Q: The target is the ribosomal processing cysteine protease Prp from Oscillospiraceae: MTNIKIYRDKNKNIVKAEFDGHALFSNENDIVCAALSAVSYLTANGIENVAKVNIGYETGDGYLYFVLPRDIDEDKRKKANVLLESMYLFLTDLQKQYSDCISISDLEV

The starting binder is a nanobody, numbered sequentially: EVQLVESGGGLVQPGGSLRLSCAASGFELDLFTTSWVRQAPGKGLEWVSYIRLYRGITNYADSVKGRFTISRDNSKNTLYLQMNSLRAEDTASYYCARTHGLNPGDIVWGQGTLVTVSS

Predicted complex (target, then binder):
């Protein structure tokens, strides 16, 4: 089971994401691990290098984490949101296909 | 621009205490893994402590465990190293560093602050 926590501010902007769980170590779930890693990196790298927003990013054994700075100008925030909401849609679709492997929680900061 | 500036070094007797500060500018300190690294005269770099981005997990080199405490104050955007029970072998230049998770080789270093532990 991979537990995904998506954190939103009071304006509903995604500001933080956590991916945590030992389900990433199952042989039957290697494709899920690859999909989660790929979409997470794609999103984080897009925010950093395309939206030009310095993103905090960290991976380790059984987890992946990223967080956006608080002070983002409006134009860059809009670009980052496109990438983040695209990620969110992908995650919810993936969760529907692998409901035994993925849990998504929506949290407010 | 991204900068780290250390302060608080100086001369202290064995058994004494010092608190080092690392002021960050151009980025939010608590969004990155940040660390203290030291270099004794004529020696290589030695990792001292870090505080991770994820969950704020702290870790220490065995040589400083129980004597040093890393912390940060997000309202001041400042990283700290509280050094207690100082020994002569703690004499070094102390640097703070920020690592970038998407670009692990992209390390931002401070200029360093000298700590001398001597009678």
């Amino acid at each position: 089971m991979t537990n995904i926590k998506i954190y939103r501010d009071k304006n509903k902007n995604i500001v933080k994401a956590e991916f945590d769980g030992h389900a990433l170590f199952s042989n039957e779930n290697d494709i899920v691990c690859a999909a989660l890693s790929a979409v997470s990196y794609l999103t984080a790298n897009g925010i950093e290098n395309v939206a030009k927003v310095n993103i905090g990013y960290e991976t380790g054994d059984g987890y992946l984490y990223f967080v956006l700075p608080r002070d983002i100008d409006e134009d860059k925030r809009k670009k980052a949101n496109v990438l983040l909401e695209s990620m969110y849609l992908f995650l919810t679709d993936l969760q529907k296909q692998y409901s035994d492997c993925i849990s998504i929680s929506d949290l407010e900061v | 621009e991204v900068q780290l500036v250390e302060s608080g070094g100086g001369l202290v007797q064995p058994g004494g205490s010092l608190r080092l500060s690392c002021a960050a500018s151009g980025f939010e300190l608590d969004l990155f893994t940040t660390s203290w690294v030291r270099q004794a005269p004529g020696k290589g770099l030695e990792w001292v402590s870090y505080i991770r981005l994820y969950r704020g997990i702290t870790n220490y080199a065995d040589s400083v465990k129980g004597r040093f405490t890393i912390s940060r104050d997000n309202s001041k955007n400042t990283l700290y190293l509280q050094m207690n029970s100082l020994r002569a072998e703690d004499t070094a230049s102390y640097y703070c560093a920020r690592t970038h998770g998407l670009n692990p080789g992209d390390i931002v270093w401070g200029q360093g602050t000298l700590v001398t532990v001597s009678s």

All structures and binding outcomes here are computed predictions, not laboratory measurements.

The first variant combines T33A, Y54F and G101P. The binder's Thr33 hydrogen-bonds to target Glu58, its Tyr54 rests against target Glu18, Tyr63 and Tyr65, and its Gly101 grazes target Tyr57. Do these mutations make predicted binding less effective?

A: Yes, less effective. Phe54 keeps the tyrosine's contacts and Pro101 settles against Tyr57, but Ala33 has no steady partner, and the binder's Arg52 loses its salt bridge to Glu58. No single mutation can be blamed.

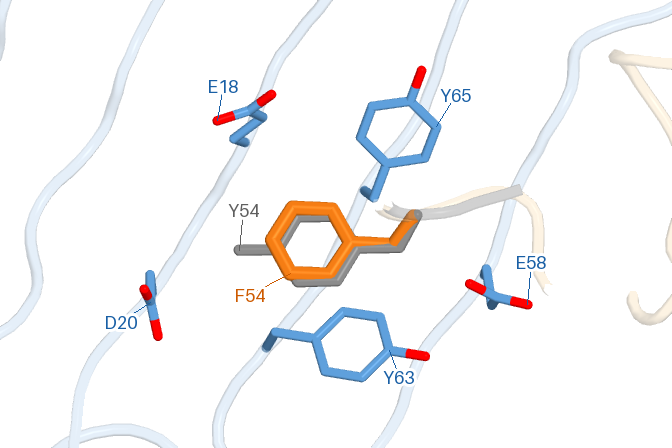
Y54F near target Glu18, Tyr63 and Tyr65, with the old side chain gray, the new one orange and target residues blue. The close-ups each come from a single predicted structure, whose polar contacts are dashed; the description keeps to bonds found in a majority of the models.

Q: Next come T33S, L53A and Y54R. Binder Leu53, beside Tyr54 in CDR2, lies across target Gly56, Tyr57, Glu58, Tyr65 and Val67. Is this variant predicted to bind more or less avidly than the parent?

A: Far less avidly, and the model cannot place it reliably. Shrinking one side chain while swapping its aromatic neighbour for a charged one may remove too much hydrophobic surface.

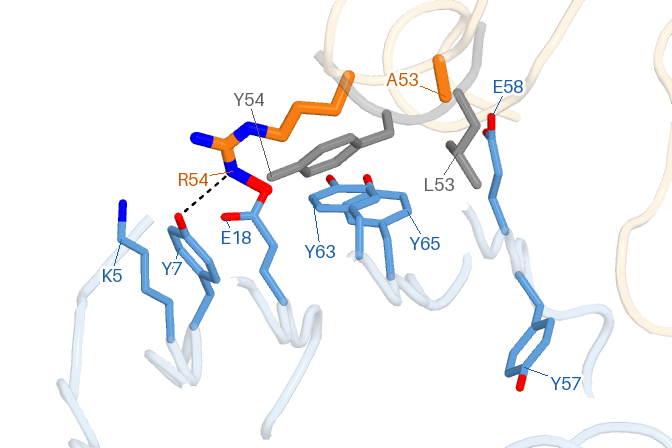
Y54R and L53A near target Glu18, Tyr57, Glu58, Tyr63 and Tyr65.

Q: Binder Leu31 in CDR1 sits against target Val67 and Pro69. In CDR3, His100 hydrogen-bonds to target Glu48, with Gly101 next door. What is the predicted verdict on L31F, H100F and G101A?

A: Strongly detrimental, with no dependable binding position. Phenylalanine cannot make the histidine's hydrogen bond and may fit poorly at 31, though these effects cannot be separated here.

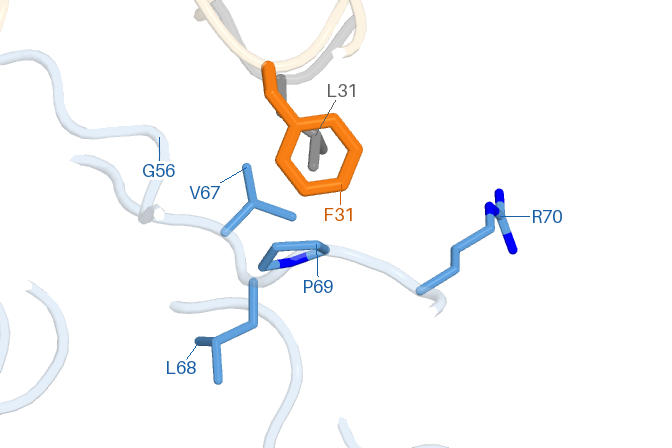
L31F near target Val67, Leu68 and Pro69.

Q: T33L replaces the CDR1 threonine that hydrogen-bonds to target Glu58. Does it cost any predicted binding?

A: No, it gains binding, and this variant becomes the parent. Leu33 only brushes Glu58, and binder Arg52 loses its salt bridge to that residue, so the contacts do not explain the gain. They do suggest that neither polar link is essential.

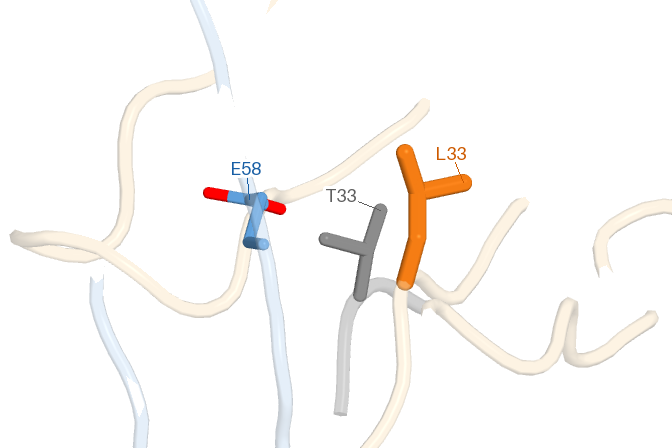
T33L beside target Glu58.

Q: In this parent, binder Asp30 forms a salt bridge with target Arg70, Leu31 touches target Gly56, Val67 and Pro69, and Tyr54 keeps its earlier partners. Do D30N, L31F and Y54F make the binder less effective in the prediction?

A: Yes, far less effective, and no trustworthy arrangement emerges. Asparagine lacks the charge for the salt bridge, but L31F, shared with an earlier large loss, is also a suspect.

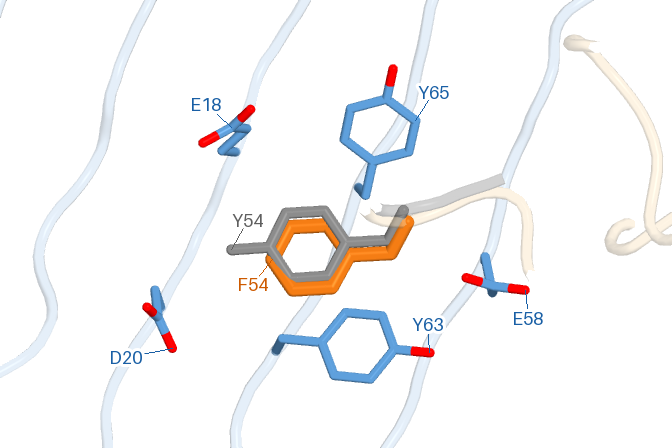
Y54F near target Glu18, Tyr63 and Tyr65.

Q: Binder Leu53 now covers target Gly56, Tyr57, Glu58 and Tyr65, and its backbone hydrogen-bonds to Glu58. With L53I, is binding expected to be more or less avid?

A: About equally avid, so the parent stays. Ile53 gives up Tyr57 but keeps the other contacts, including the backbone bond. A similarly sized hydrophobic side chain seems to suit this stretch of target strand just as well.

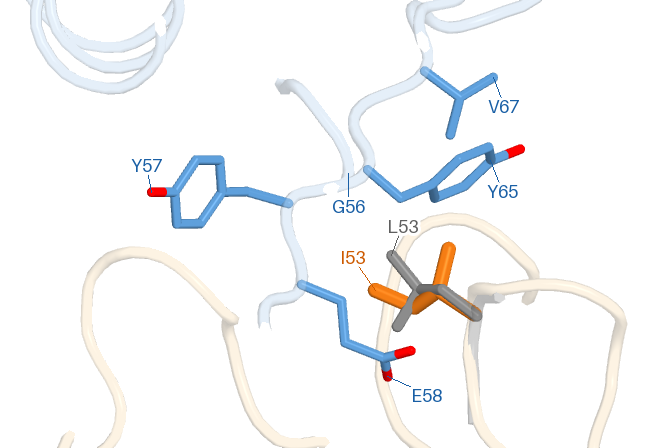
L53I near target Gly56, Tyr57, Glu58 and Tyr65.

Q: Binder Glu28 lies against target Pro69 and holds Arg70 through a salt bridge and a hydrogen bond to its backbone. Leu31 also meets Pro69, and Gly101 skims target Tyr57. What is the computed verdict on E28T, L31W and G101F?

A: Severely detrimental, leaving the binder's placement uncertain. Threonine is short and uncharged, so it probably cannot hold Arg70 as glutamate does, and either new ring could crowd the interface.

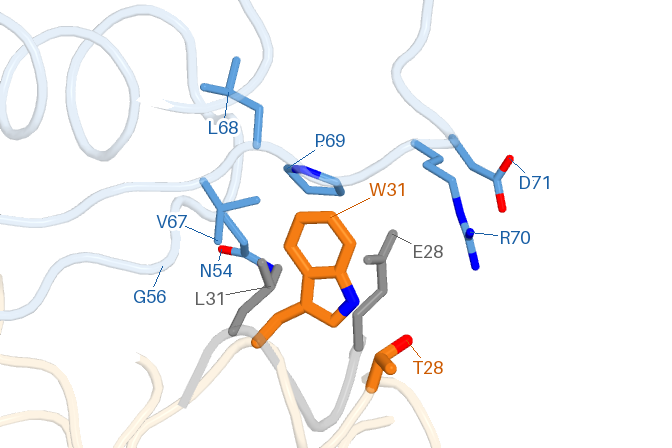
L31W and E28T near target Val67, Pro69 and Arg70.

Q: L53K puts lysine where the binder's leucine covers target Gly56 to Glu58 and Tyr65. Is there a predicted cost?

A: Yes, a large one, and the model finds no convincing complex. Although acidic Glu58 is nearby, the likely problem is burying a charged group on a largely nonpolar patch, away from the water that stabilizes it.

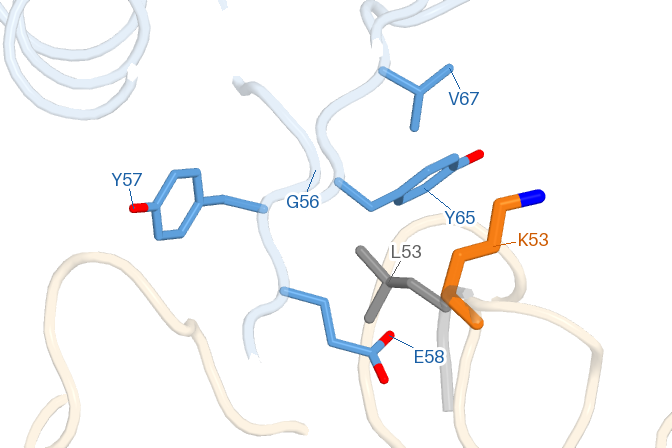
L53K near target Gly56, Tyr57, Glu58 and Tyr65.

Q: Binder Leu102 in CDR3 nestles among target Tyr41, Ala44, Glu48 and Tyr57. Gly101 skims Tyr57, and Asp30 pairs with target Arg70. Do D30V, G101V and L102W leave predicted binding less effective?

A: Yes, less effective. Trp102 reaches further, to target Asn45 and Ile55, and hydrogen-bonds to the Ile55 backbone, while Val101 leans on Tyr57. Val30 loses the salt bridge and only grazes target Val67. Either that loss or the added CDR3 bulk could outweigh the new contacts.

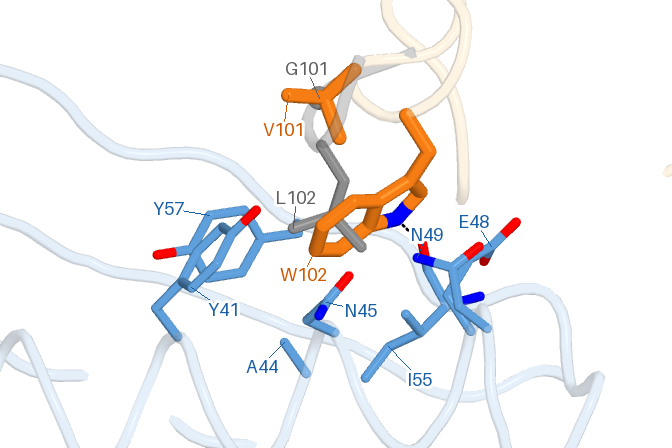
L102W and G101V near target Tyr41, Asn45, Glu48, Ile55 and Tyr57.

Q: D30E lengthens the binder side chain that pairs with target Arg70. Does the model have it binding more or less avidly?

A: About equally avidly, and it is not carried forward. Glu30 makes the same salt bridge, probably because the flexible arginine can meet a carboxylate at either length.

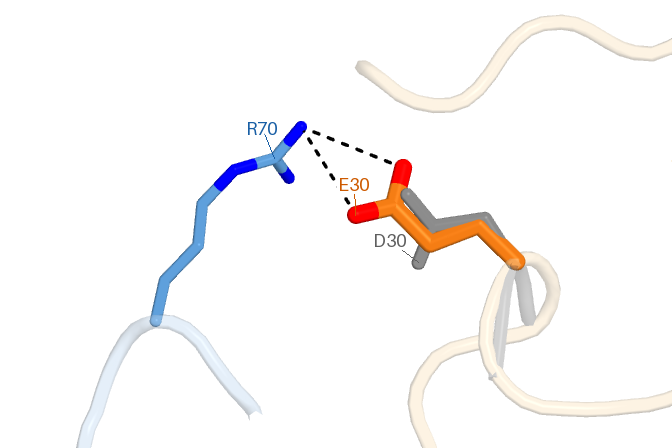
D30E beside target Arg70.

Q: L53A, this time alone, trims the binder leucine lying over target Gly56 to Glu58 and Tyr65. What is the predicted verdict?

A: Neutral, so Leu53 stays. Ala53 loses the side-chain packing but keeps the backbone hydrogen bond to Glu58, while binder Leu31 trades target Gly56 for Leu68. Since alanine and isoleucine are tolerated and lysine is not, this position seems to need a nonpolar side chain more than a large one.

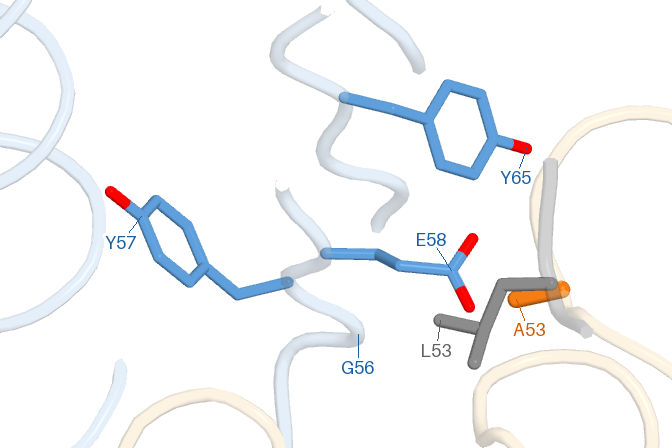
L53A near target Gly56, Tyr57, Glu58 and Tyr65.

Q: Binder Arg52 rests on target Glu58 and hydrogen-bonds to Tyr63. Tyr54 meets target Glu18, Tyr63 and Tyr65, and Leu31 sits by target Val67 and Pro69. Do L31Y, R52I and Y54D cost any computed binding?

A: Yes, a great deal, and no reliable docking remains. Aspartate at 54 would remove an aromatic surface and bring negative charge near Glu18. Isoleucine cannot make the Tyr63 bond, and position 31 again receives a ring, so several causes are plausible.

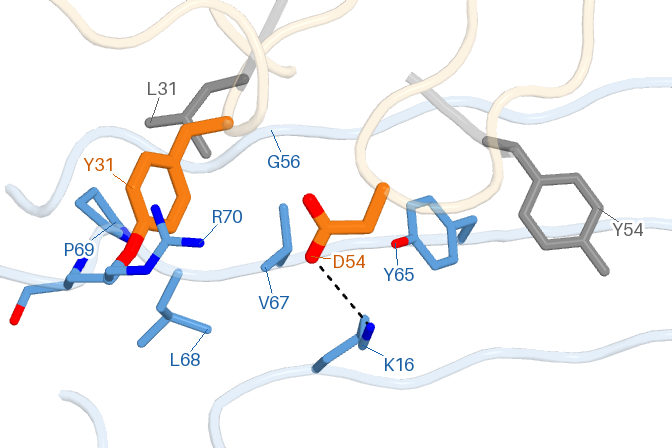
L31Y and Y54D near target Tyr65, Val67 and Pro69.

Q: Take L31F by itself, replacing the binder leucine that touches target Gly56, Val67 and Pro69. Is the variant predicted to be less effective?

A: Yes, far less. Phe31 meets Val67, Leu68 and Pro69 but leaves Gly56, and binder Glu28 loses both its contact with Pro69 and its hydrogen bond to the target's Arg70 backbone. The ring appears to disturb how CDR1 sits on this loop. That could account for much of the loss in the earlier variants with an aromatic residue at 31.

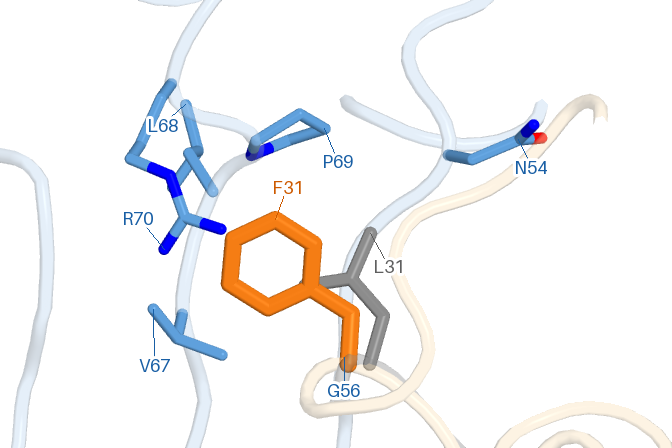
L31F near target Gly56, Val67, Leu68, Pro69 and Arg70.

Q: L31G removes that same leucine side chain. It comes with R52Y, at the binder arginine touching target Glu58 and Tyr63, and L102Y, at the leucine between target Tyr41 and Tyr57. Is predicted binding more or less avid?

A: Much less avid. Gly31 makes only faint contact with target Gly56 and Val67, and Tyr52 keeps Glu58 but loses the Tyr63 bond. Tyr102 spreads to target Asn45 and Ile55, while binder His100 loses its hydrogen bond to target Glu48. An emptied site at 31 and crowding in CDR3 may both contribute.

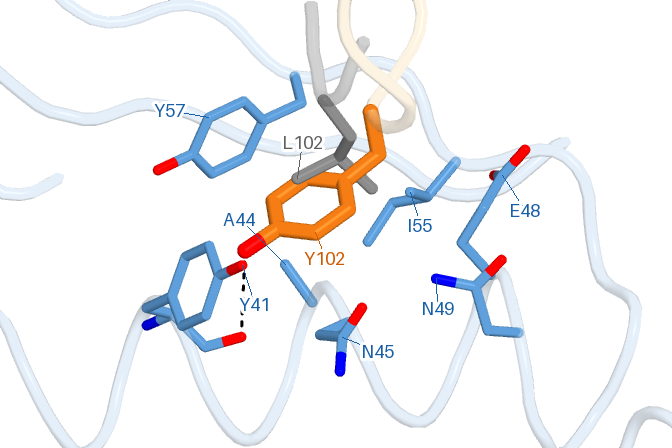
L102Y near target Tyr41, Ala44, Asn45, Glu48, Ile55 and Tyr57.

Q: R52D reverses the charge of the binder residue that lies against target Glu58 and bonds to Tyr63. What verdict does the prediction give?

A: Detrimental. Asp52 places a negative charge close to Glu58 and loses the Tyr63 bond, and binder Leu31 slips off target Gly56. Repulsion between the carboxylates is the likely reason.

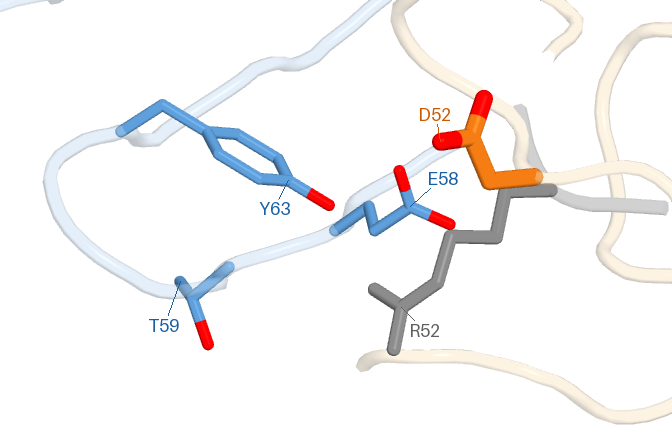
R52D near target Glu58 and Tyr63.

Q: D30N, L31W and L102R change the binder's partners for target Arg70, for Val67 and Pro69, and for the patch around Tyr41 and Ala44. Is any binding expected to be lost?

A: Yes, a lot, and the model cannot settle on a complex. The variant removes a salt-bridging charge, puts a large ring at 31 and brings arginine to a mostly hydrophobic site. Any of these could hurt.

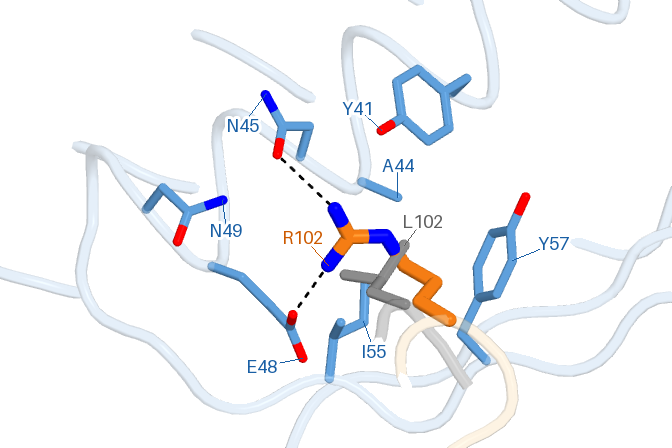
L102R near target Tyr41, Ala44, Glu48 and Tyr57.

Q: L102F alone replaces the binder leucine among target Tyr41, Ala44, Glu48 and Tyr57. Does it make modelled binding less effective?

A: Yes, less effective, even though Phe102 keeps those partners and adds target Asn45 and Ile55. The contacts alone do not explain this. The variants carrying tryptophan or tyrosine here also fall behind, so leucine may simply fit better between the target's helix and strand than a rigid ring does.

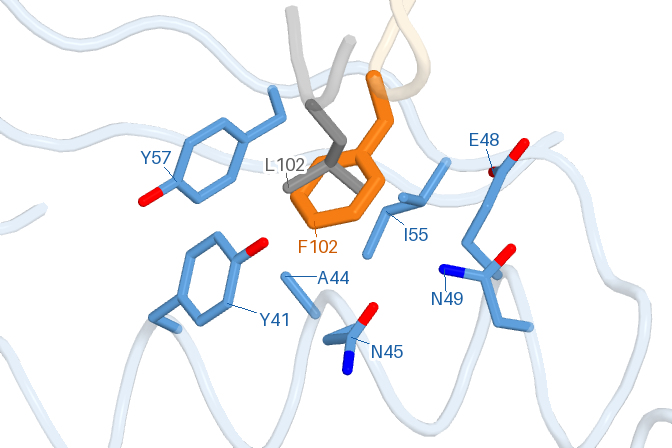
L102F near target Tyr41, Ala44, Asn45, Glu48, Ile55 and Tyr57.

Q: Now consider F32Y, L53I and I57T. The binder's Phe32 in CDR1 and Ile57 in CDR2 have no steady target contact, while Leu53 covers target Gly56 to Glu58 and Tyr65. Is this variant predicted to bind more or less avidly?

A: More avidly, and it becomes the parent. Tyr32 lightly touches target Asn54, Ile53 packs as it did on its own, and Thr57 still has no lasting partner. L53I alone is neutral, which points to the other mutations or to the combination, but the contacts offer no clear explanation.

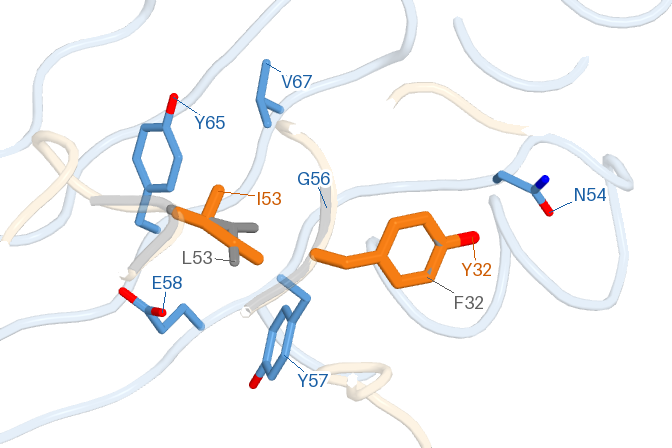
L53I and F32Y near target Asn54, Gly56, Glu58 and Tyr65.

Q: In this parent, binder Arg52 still rests on target Glu58 and hydrogen-bonds to Tyr63. What is the predicted verdict on R52Y?

A: Neutral, so Arg52 is kept. Tyr52 lies against Glu58 without the Tyr63 bond. Neither that bond nor a positive charge seems necessary, which fits the idea that aspartate suffers from repulsion.

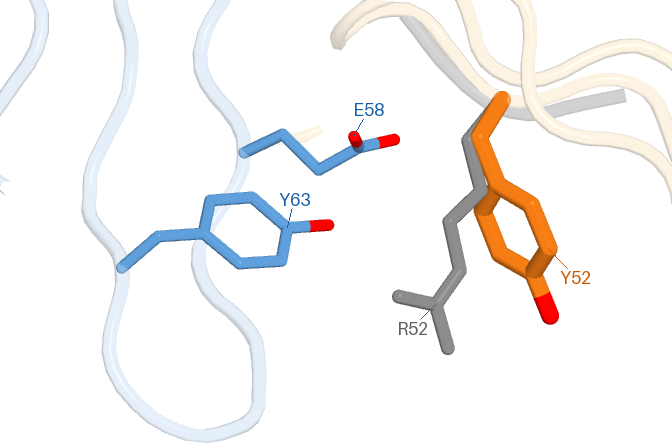
R52Y near target Glu58 and Tyr63.

Q: Which design is best overall?

A: The one carrying F32Y, T33L, L53I and I57T. It is predicted to bind far better than the starting nanobody, with moderate confidence in the modelled interface.

Its sequence is: EVQLVESGGGLVQPGGSLRLSCAASGFELDLYLTSWVRQAPGKGLEWVSYIRIYRGTTNYADSVKGRFTISRDNSKNTLYLQMNSLRAEDTASYYCARTHGLNPGDIVWGQGTLVTVSS

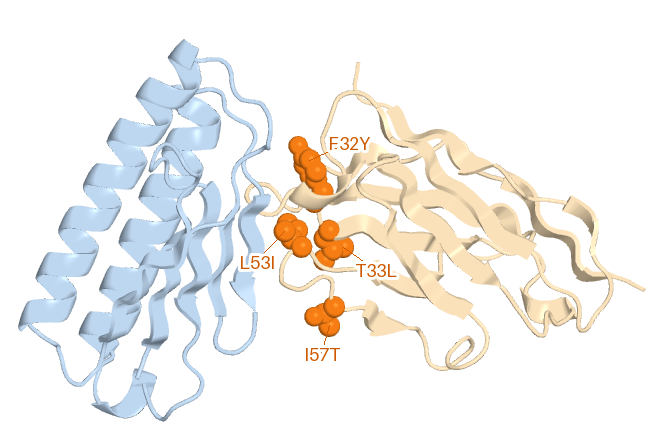
The final complex, with the target pale blue, the binder pale orange and the side chains that differ from the start as orange spheres.

Q: What does this target want from a binder?

A: In CDR1, the predictions favor leucine at 31 against target Gly56, Val67 and Pro69, with the acidic residues at 28 and 30 kept facing target Arg70. Aspartate and glutamate serve equally at 30. Leucine is preferred to threonine at 33, for unclear reasons.

In CDR2, they favor a nonpolar residue at 53, whose backbone bonds to target Glu58, and either arginine or tyrosine at 52. Tyr54 covers target Glu18, Tyr63 and Tyr65, though it is never changed alone. In CDR3, they favor keeping His100 bonded to target Glu48, likewise untested alone, and leucine at 102 between target Tyr41 and Tyr57.

They disfavor aromatic rings at 31 and 102, lysine at 53 and a negative charge at 52. On this surface, a side chain that fits appears to matter more than one that touches more of the target.